User: The target is an IclR family transcriptional regulator from Actinomycetes.

Target sequence: MSTEMSMDAQPGGQESIGRPGVQSVQRAIQLLEVLAAAQSPQTMQSLALKLGCSPSTAHRIAVTLAQGNLLEFNPLTKRYSLGVGITKLAQRRAEQIDLGSVAQPYMDELREQVLETTSLWTRAGDSKICVACSDSTYTIRQYLQIGTRVPMADLSAGSRVLLADEDPESLRALMADWYPEMASDEISDFLSSTASVRSTGLSLLPEENANRVHPDVSTMAAPVFDSSGTIVAALVVAGPVTRFTADAMKRAAGAVLGCARDISTALGAG

Starting nanobody, numbered sequentially: QVQLVESGGGLVQVGGSLRLSCVVSGSVFNLLLMGWYRQAPGKRREMVADINSEGRTRYAGSVKGRFTISRDNAKKTSYLQMNNVKPEDTGVYYCRLLAESVYWGQGTQVTVSS

The predicted pose of the binder on its target:
Amino acid sequence: MSTEMSMDAQPGGQESIGRPGVQSVQRAIQLLEVLAAAQSPQTMQSLALKLGCSPSTAHRIAVTLAQGNLLEFNPLTKRYSLGVGITKLAQRRAEQIDLGSVAQPYMDELREQVLETTSLWTRAGDSKICVACSDSTYTIRQYLQIGTRVPMADLSAGSRVLLADEDPESLRALMADWYPEMASDEISDFLSSTASVRSTGLSLLPEENANRVHPDVSTMAAPVFDSSGTIVAALVVAGPVTRFTADAMKRAAGAVLGCARDISTALGAG
Amino acid sequence: QVQLVESGGGLVQVGGSLRLSCVVSGSVFNLLLMGWYRQAPGKRREMVADINSEGRTRYAGSVKGRFTISRDNAKKTSYLQMNNVKPEDTGVYYCRLLAESVYWGQGTQVTVSS
């Protein structure tokens, strides 16, 4: 299986995202990702090195992307950065999805009530993506940007909401892959927590270490439904465990449930 | 594509030291949690140590005080310093990364001889 990606040209595809395509397109995608990850604009030599190709190949790709405004070239420094075309594409994608725009006013109201950072997450494979955020005004707070990707292996409240519809055997397989050391009763507890989301409307994780990536952050979450009754997002409230305690979560529960319901109604759930 | 490449494994005498490295190559969105796992013959894979993006570490009880995990974000590399090694430390050591997904390395053999 893995050798297909490295050696063979693929036939005209209709296949999943993992199949290799035209090499120059793959390199263009990689070049954009290198620049997105970079802390500063990059030279042609740096880009060629990171792509693993000749400077002339990297140059042709970079010039092509710049002609489409996906890169910006500074002729004084001879460096490339992401161009304004990236912003325009991101804008059009956001307009097509509309979930963040629908949710934002409700989330701003929720944040004013609970005073902790609120965020909205959608599932993408085994990860979740932040599509809307209303930041806490506290100096010490959960810090999030739209577009942030986080693996659901973090086992946060938002992840448990997004996994609530997974069948139990599939969820056990995911947990075994993510945490091969985890005991059977821990896995059963996790499955129970995800299964209870539909009945209680909430996932509450006030405890330190419940989030495997950020052990000092507590989270609570509620599902957002579309018109078919499918969970399409998780509404999350997050803050430090020392402030966003179980008692704070109890006080916030009505507001969180109300916000999730209002967003769901706006999406056509009924 | 994201690849995790371990190095530094090999033969080491009881009481000795070894340093493992794991370099992340390819485009990855965030290096959220970097870790090391090990698997002895006939045993389940077990967690050894991990370190999150803020530098907070966690260790298995069997290695606490002897092993140290660290990371270099600029080099996209994690390190496992193994000191005072024991025969029970023998196994294949795997690098793991939590980023936009869960990634595993191919593993590197560590053999502790008396």

Reply: Every structure and every statement about binding here comes from computation, not measurement.

User: The binder's CDR2 Arg58 sits near a like charge, target Arg212. What does p.Arg58Lys do?

Reply: Predicted affinity is about the same, so the starting sequence remains the working design. Lys58 rests against Arg212, which gains a salt bridge with binder Asp50, but the positive charge at 58 persists.

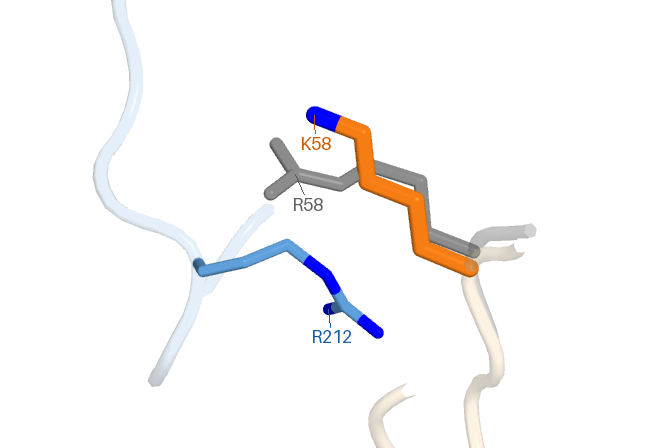
Close-up of p.Arg58Lys beside Arg212, with the old side chain gray, the new one orange and target residues blue. Each close-up shows one of several predicted models, with close polar atoms joined by dashes; only those that persist from model to model count as bonds in the text.

User: In CDR1, Phe29 lies against target Thr148 and Arg149. What about p.Phe29Ser?

Reply: The modelled interface holds level, and the mutation is not kept. Serine makes no lasting contact, suggesting that the ring contributes little here.

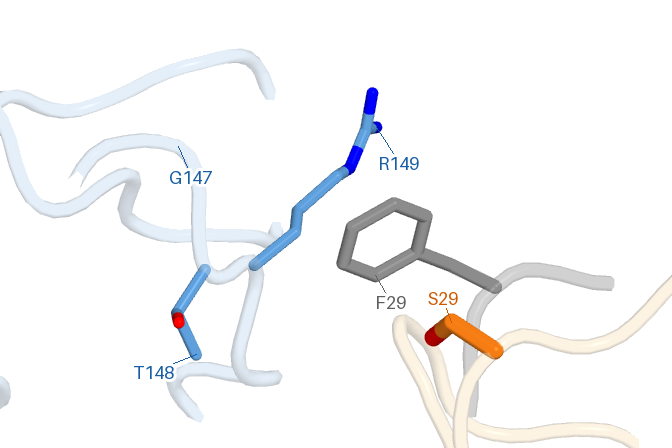
Position 29 in p.Phe29Ser, with target Gly147, Thr148 and Arg149.

User: And p.Arg58Tyr, replacing the binder's charge beside target Arg212?

Reply: It scores about even with the working design, which stands. Tyr58 meets Arg212 and the Asp50 salt bridge appears, but binder Asn52 loses its hydrogen bond to target Val213. These changes may cancel.

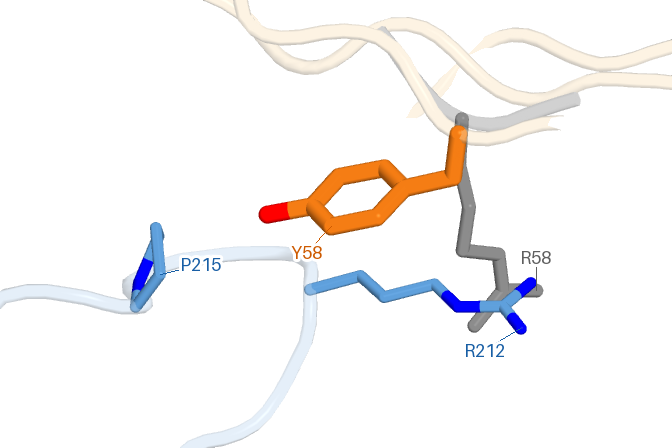
The p.Arg58Tyr site, with target Arg212 and Pro215.

User: CDR3 Ser101 only grazes target Pro151. How does p.Ser101Ile fare?

Reply: It is predicted to stabilize the complex and joins the working design. Ile101 lies against target Asp126, while binder Asn30 and Tyr37 gain hydrogen bonds to the target's Arg149 backbone and Glu181, respectively. The larger, branched side chain probably helps seat the loop.

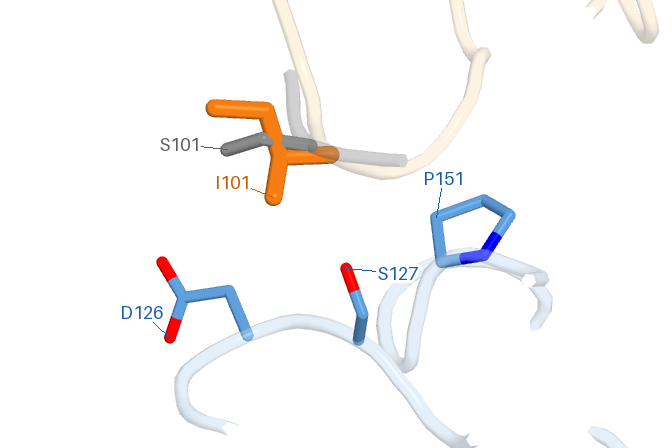
View of p.Ser101Ile with target Asp126, Ser127 and Pro151.

User: Leu98, also in CDR3, contacts target Pro151. What happens with p.Leu98Asn?

Reply: The modelled interface deteriorates sharply, and leucine stays. No reliable binding pose emerges. A polar amide is probably a poor partner for the nonpolar proline ring.

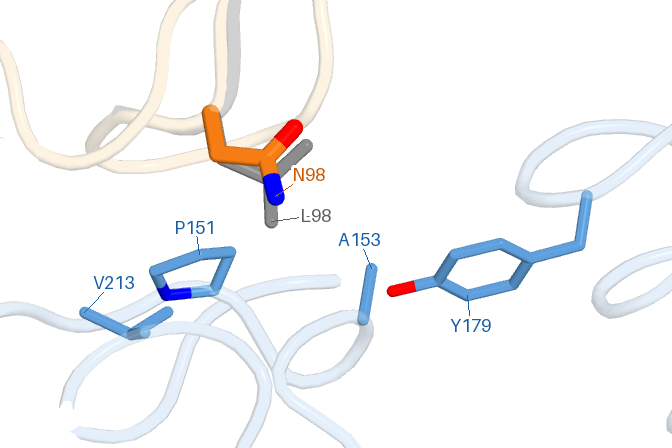
The p.Leu98Asn variant laid onto the earlier pose, with target Pro151, Ala153, Tyr179 and Val213.

User: Consider p.Ser53Gly, p.Glu100Asn and p.Val102Tyr together. Binder Ser53 has no stable contact, Glu100 makes a backbone hydrogen bond with target Ser127, and Val102 touches target Trp178.

Reply: The combination is computed to be highly unfavorable and is dropped. The variant has no dependable pose. Tyrosine might crowd Trp178, but no single mutation can be blamed.

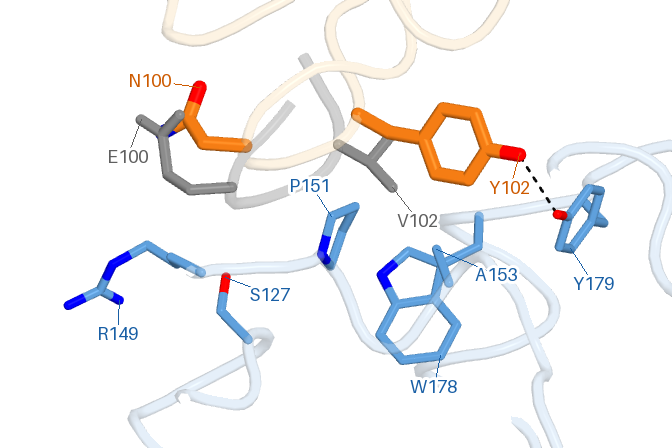
Close-up of p.Glu100Asn and p.Val102Tyr, with target Ser127, Arg149, Trp178 and nearby residues.

User: What if binder Leu98, against target Pro151, undergoes p.Leu98Met?

Reply: Predicted affinity rises, and Met98 is carried forward. It touches both Pro151 and Ala153 of the target. A longer, flexible, still nonpolar side chain seems to fit this patch more fully.

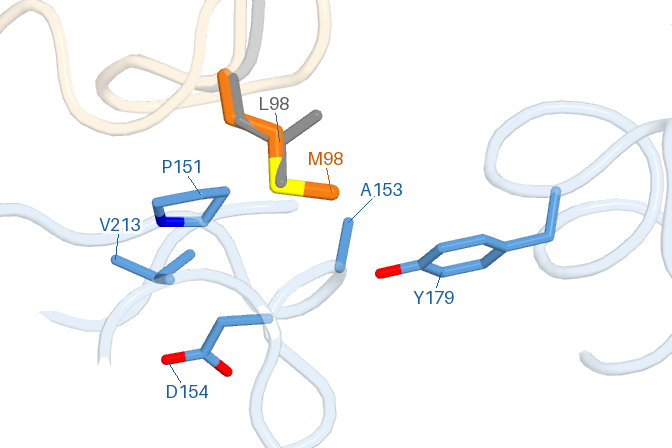
Position 98 in p.Leu98Met, with target Pro151, Ala153, Asp154, Tyr179 and Val213.

User: Binder Ile101 leans on target Asp126. What does the reversal, p.Ile101Ser, do?

Reply: It scores below the working design, so isoleucine stays. Serine merely brushes target Pro151, and binder Tyr37 loses its packing against target Pro180 and its bond to Glu181. Again, bulk at 101 appears to support contacts elsewhere.

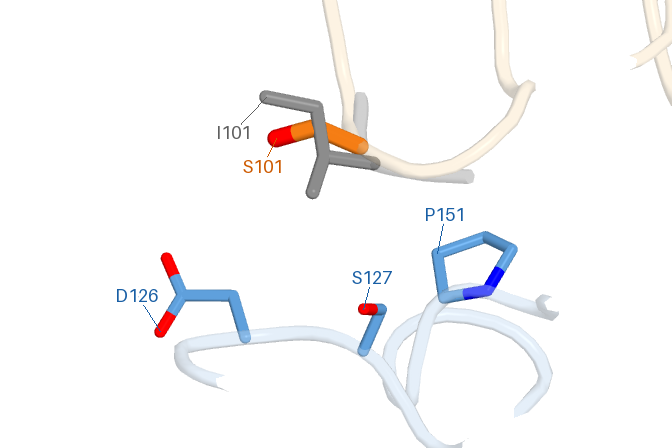
The p.Ile101Ser site, with target Asp126, Ser127 and Pro151.

User: How about p.Asn52Phe, p.Glu54Ser and p.Met98Phe? Asn52 hydrogen-bonds to the target's Val213 backbone, Glu54 skims target His214, and Met98 covers target Pro151 and Ala153.

Reply: Together they are predicted to destabilize the complex, and none is kept. Phe52 meets target Val213 and Pro215, Ser54 has no steady partner, and Phe98 adds target Tyr179 and Val213. However, the hydrogen bond from 52 goes, as do the contacts of binder Asp50 and Arg58 with target Arg212. The added packing may not repay those losses, though the mutations cannot be separated.

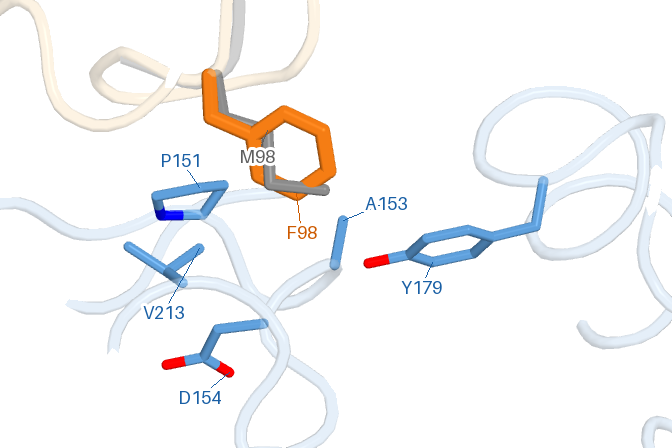
View of p.Met98Phe with target Pro151, Ala153, Tyr179 and Val213.

User: Binder Glu100 has that backbone bond with target Ser127. What follows from p.Glu100Arg?

Reply: Predicted affinity falls steeply, so glutamate is retained. The backbone bond survives, but Arg100 presses against target Arg149, which loses its contact with binder Phe29. Repulsion between the arginines is the likely cause.

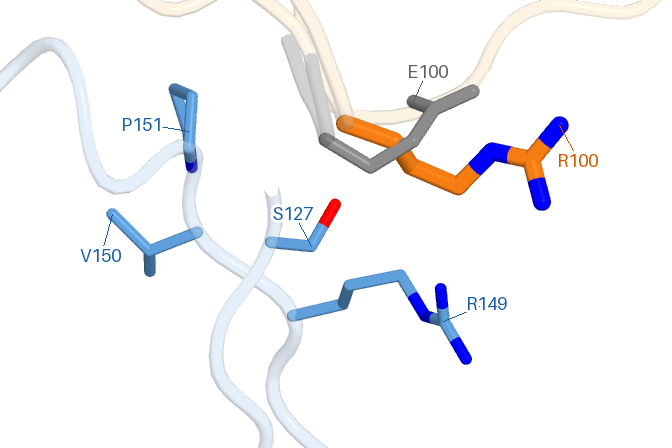
Close-up of p.Glu100Arg with target Ser127, Arg149, Val150 and Pro151.

User: And p.Asn52Ser alone, where the binder bonds to the target's Val213 backbone?

Reply: This is computed to be unfavorable and is set aside. Ser52 keeps no contact, and binder Asp50 and Arg58 lose their hold on target Arg212. Serine may be too short to support this region. The missing bond is probably not the whole explanation, since p.Arg58Tyr loses it without a net cost.

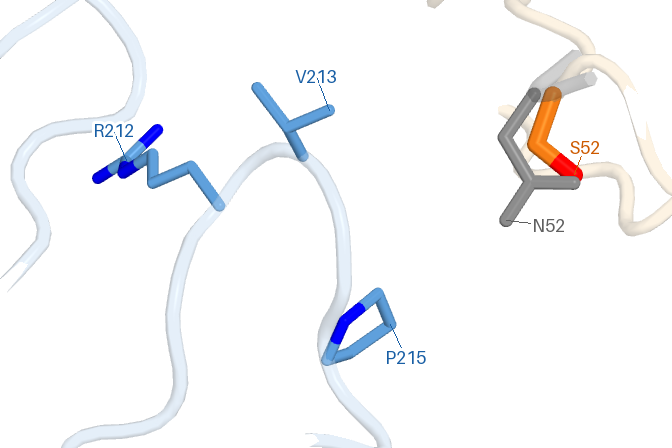
Position 52 in p.Asn52Ser, with target Arg212, Val213 and Pro215.

User: What about p.Asn52His, p.Arg58Pro and p.Arg96Leu? Asn52 and Arg96 bond to the target's backbone at Val213 and Trp178, respectively, and Arg58 lies against target Arg212.

Reply: The variant scores far below the working design and is discarded. His52 keeps the Val213 bond and touches target Pro215, but Pro58 loses contact and Leu96 gives up the Trp178 bond. Binder Tyr37 also trades target Pro180 and Glu181 for Arg212. Losing the hydrogen-bond donor at 96 or distorting the strand with proline could each contribute.

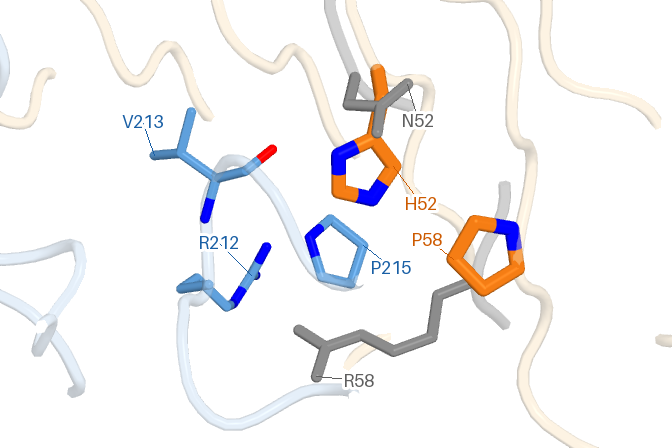
View of p.Asn52His and p.Arg58Pro with target Arg212, Val213 and Pro215.

User: Binder Met98 sits on target Pro151 and Ala153. How does p.Met98Lys do?

Reply: It is predicted to destabilize the complex severely, so methionine stays. No trustworthy pose is found. Lysine is similarly long and flexible, but burying its charge against this nonpolar patch is probably costly.

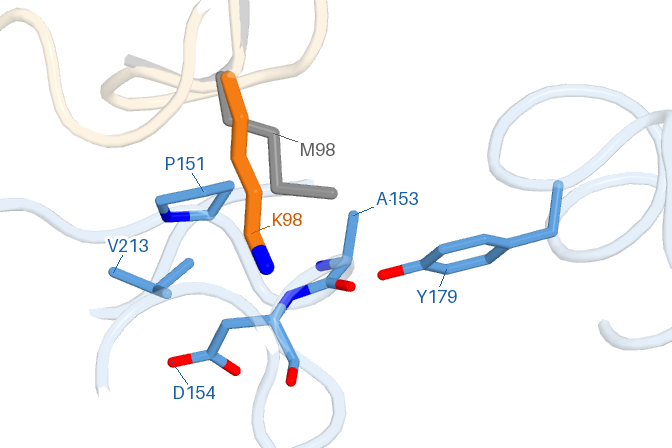
The p.Met98Lys variant superimposed on the earlier pose, with target Pro151, Ala153 and neighbors.

User: Take p.Phe29Tyr, p.Arg56Ser and p.Met98Leu. On the target, Phe29 touches Arg149, Arg56 contacts Pro215 and forms a salt bridge with Asp216, and Met98 spans Pro151 and Ala153.

Reply: The modelled interface deteriorates, leaving the working design unchanged. Tyr29 meets target Thr148 and Arg149, Ser56 loses both contacts, and Leu98 keeps only Pro151. Leucine has already scored below methionine, and the lost salt bridge may add to the cost.

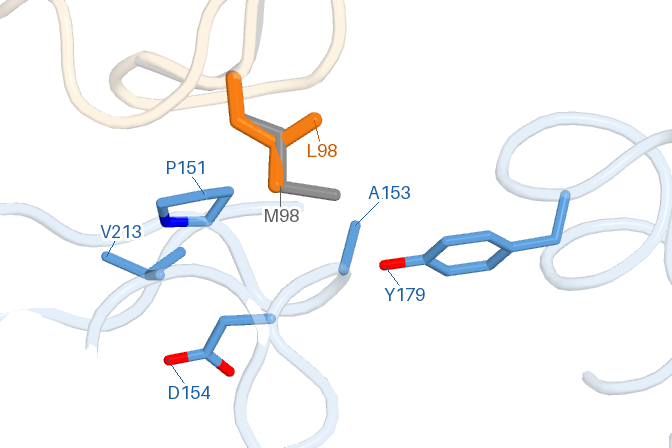
The p.Met98Leu site, with target Pro151, Ala153 and neighbors.

User: And p.Phe29Tyr with p.Ser53Asp and p.Arg96Lys? Phe29 rests on target Arg149, Ser53 has no regular partner, and Arg96 bonds to the target's Trp178 backbone.

Reply: The set is computed to be favorable, and all three enter the working design. Tyr29 adds a hydrogen bond to Arg149, Asp53 forms one with target His214, and Lys96 preserves the Trp178 bond. Binder Met98 also reaches target Val213, although Asp50 loses its salt bridge with target Arg212. The new hydrogen bonds plausibly help, but no mutation can be credited alone.

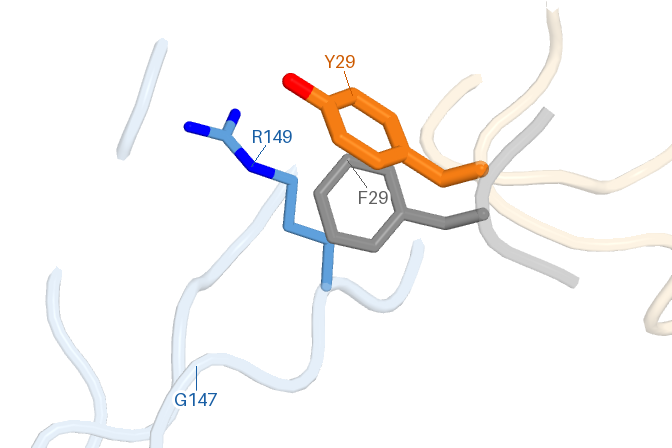
Close-up of p.Phe29Tyr with target Gly147 and Arg149.

User: Which design is best overall?

Reply: That one, which carries p.Phe29Tyr, p.Ser53Asp, p.Arg96Lys, p.Leu98Met and p.Ser101Ile. Its predicted affinity is far above the starting design's, and its interface is modelled with confidence.

Final sequence: QVQLVESGGGLVQVGGSLRLSCVVSGSVYNLLLMGWYRQAPGKRREMVADINDEGRTRYAGSVKGRFTISRDNAKKTSYLQMNNVKPEDTGVYYCKLMAEIVYWGQGTQVTVSS

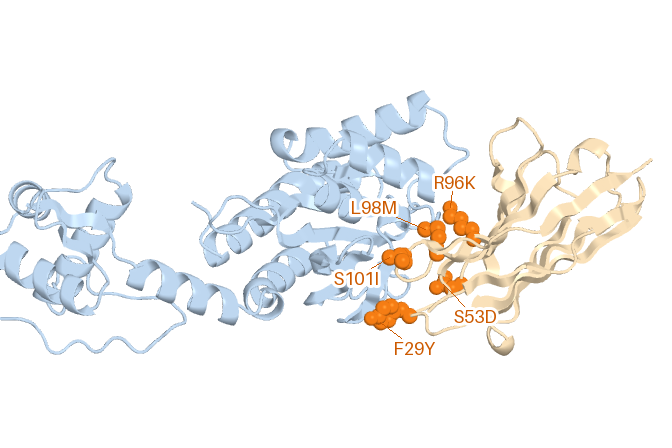
The final complex, with the target pale blue, the binder pale orange and side chains differing from the start as orange spheres.

User: What does this target want from a binder?

Reply: The predictions favor a flexible, nonpolar side chain at binder position 98, with methionine over target Pro151, Ala153 and Val213, and a bulky one at 101, with isoleucine against target Asp126. They also favor asparagine over serine at 52, facing the target's Val213 backbone.

Less certain, because they change only in combinations, are a donor at 96 for the target's Trp178 backbone, aspartate at 53 for target His214, arginine at 56 near target Glu208 and Asp216, and valine at 102 against Trp178. Framework Tyr37, Arg45 and Trp104 surround target Pro180 but are never varied. Binder positions 29 and 58 appear tolerant.

The predictions argue against polar or charged residues at 98, serine at 52 or 101, and a positive charge at 100, beside target Arg149.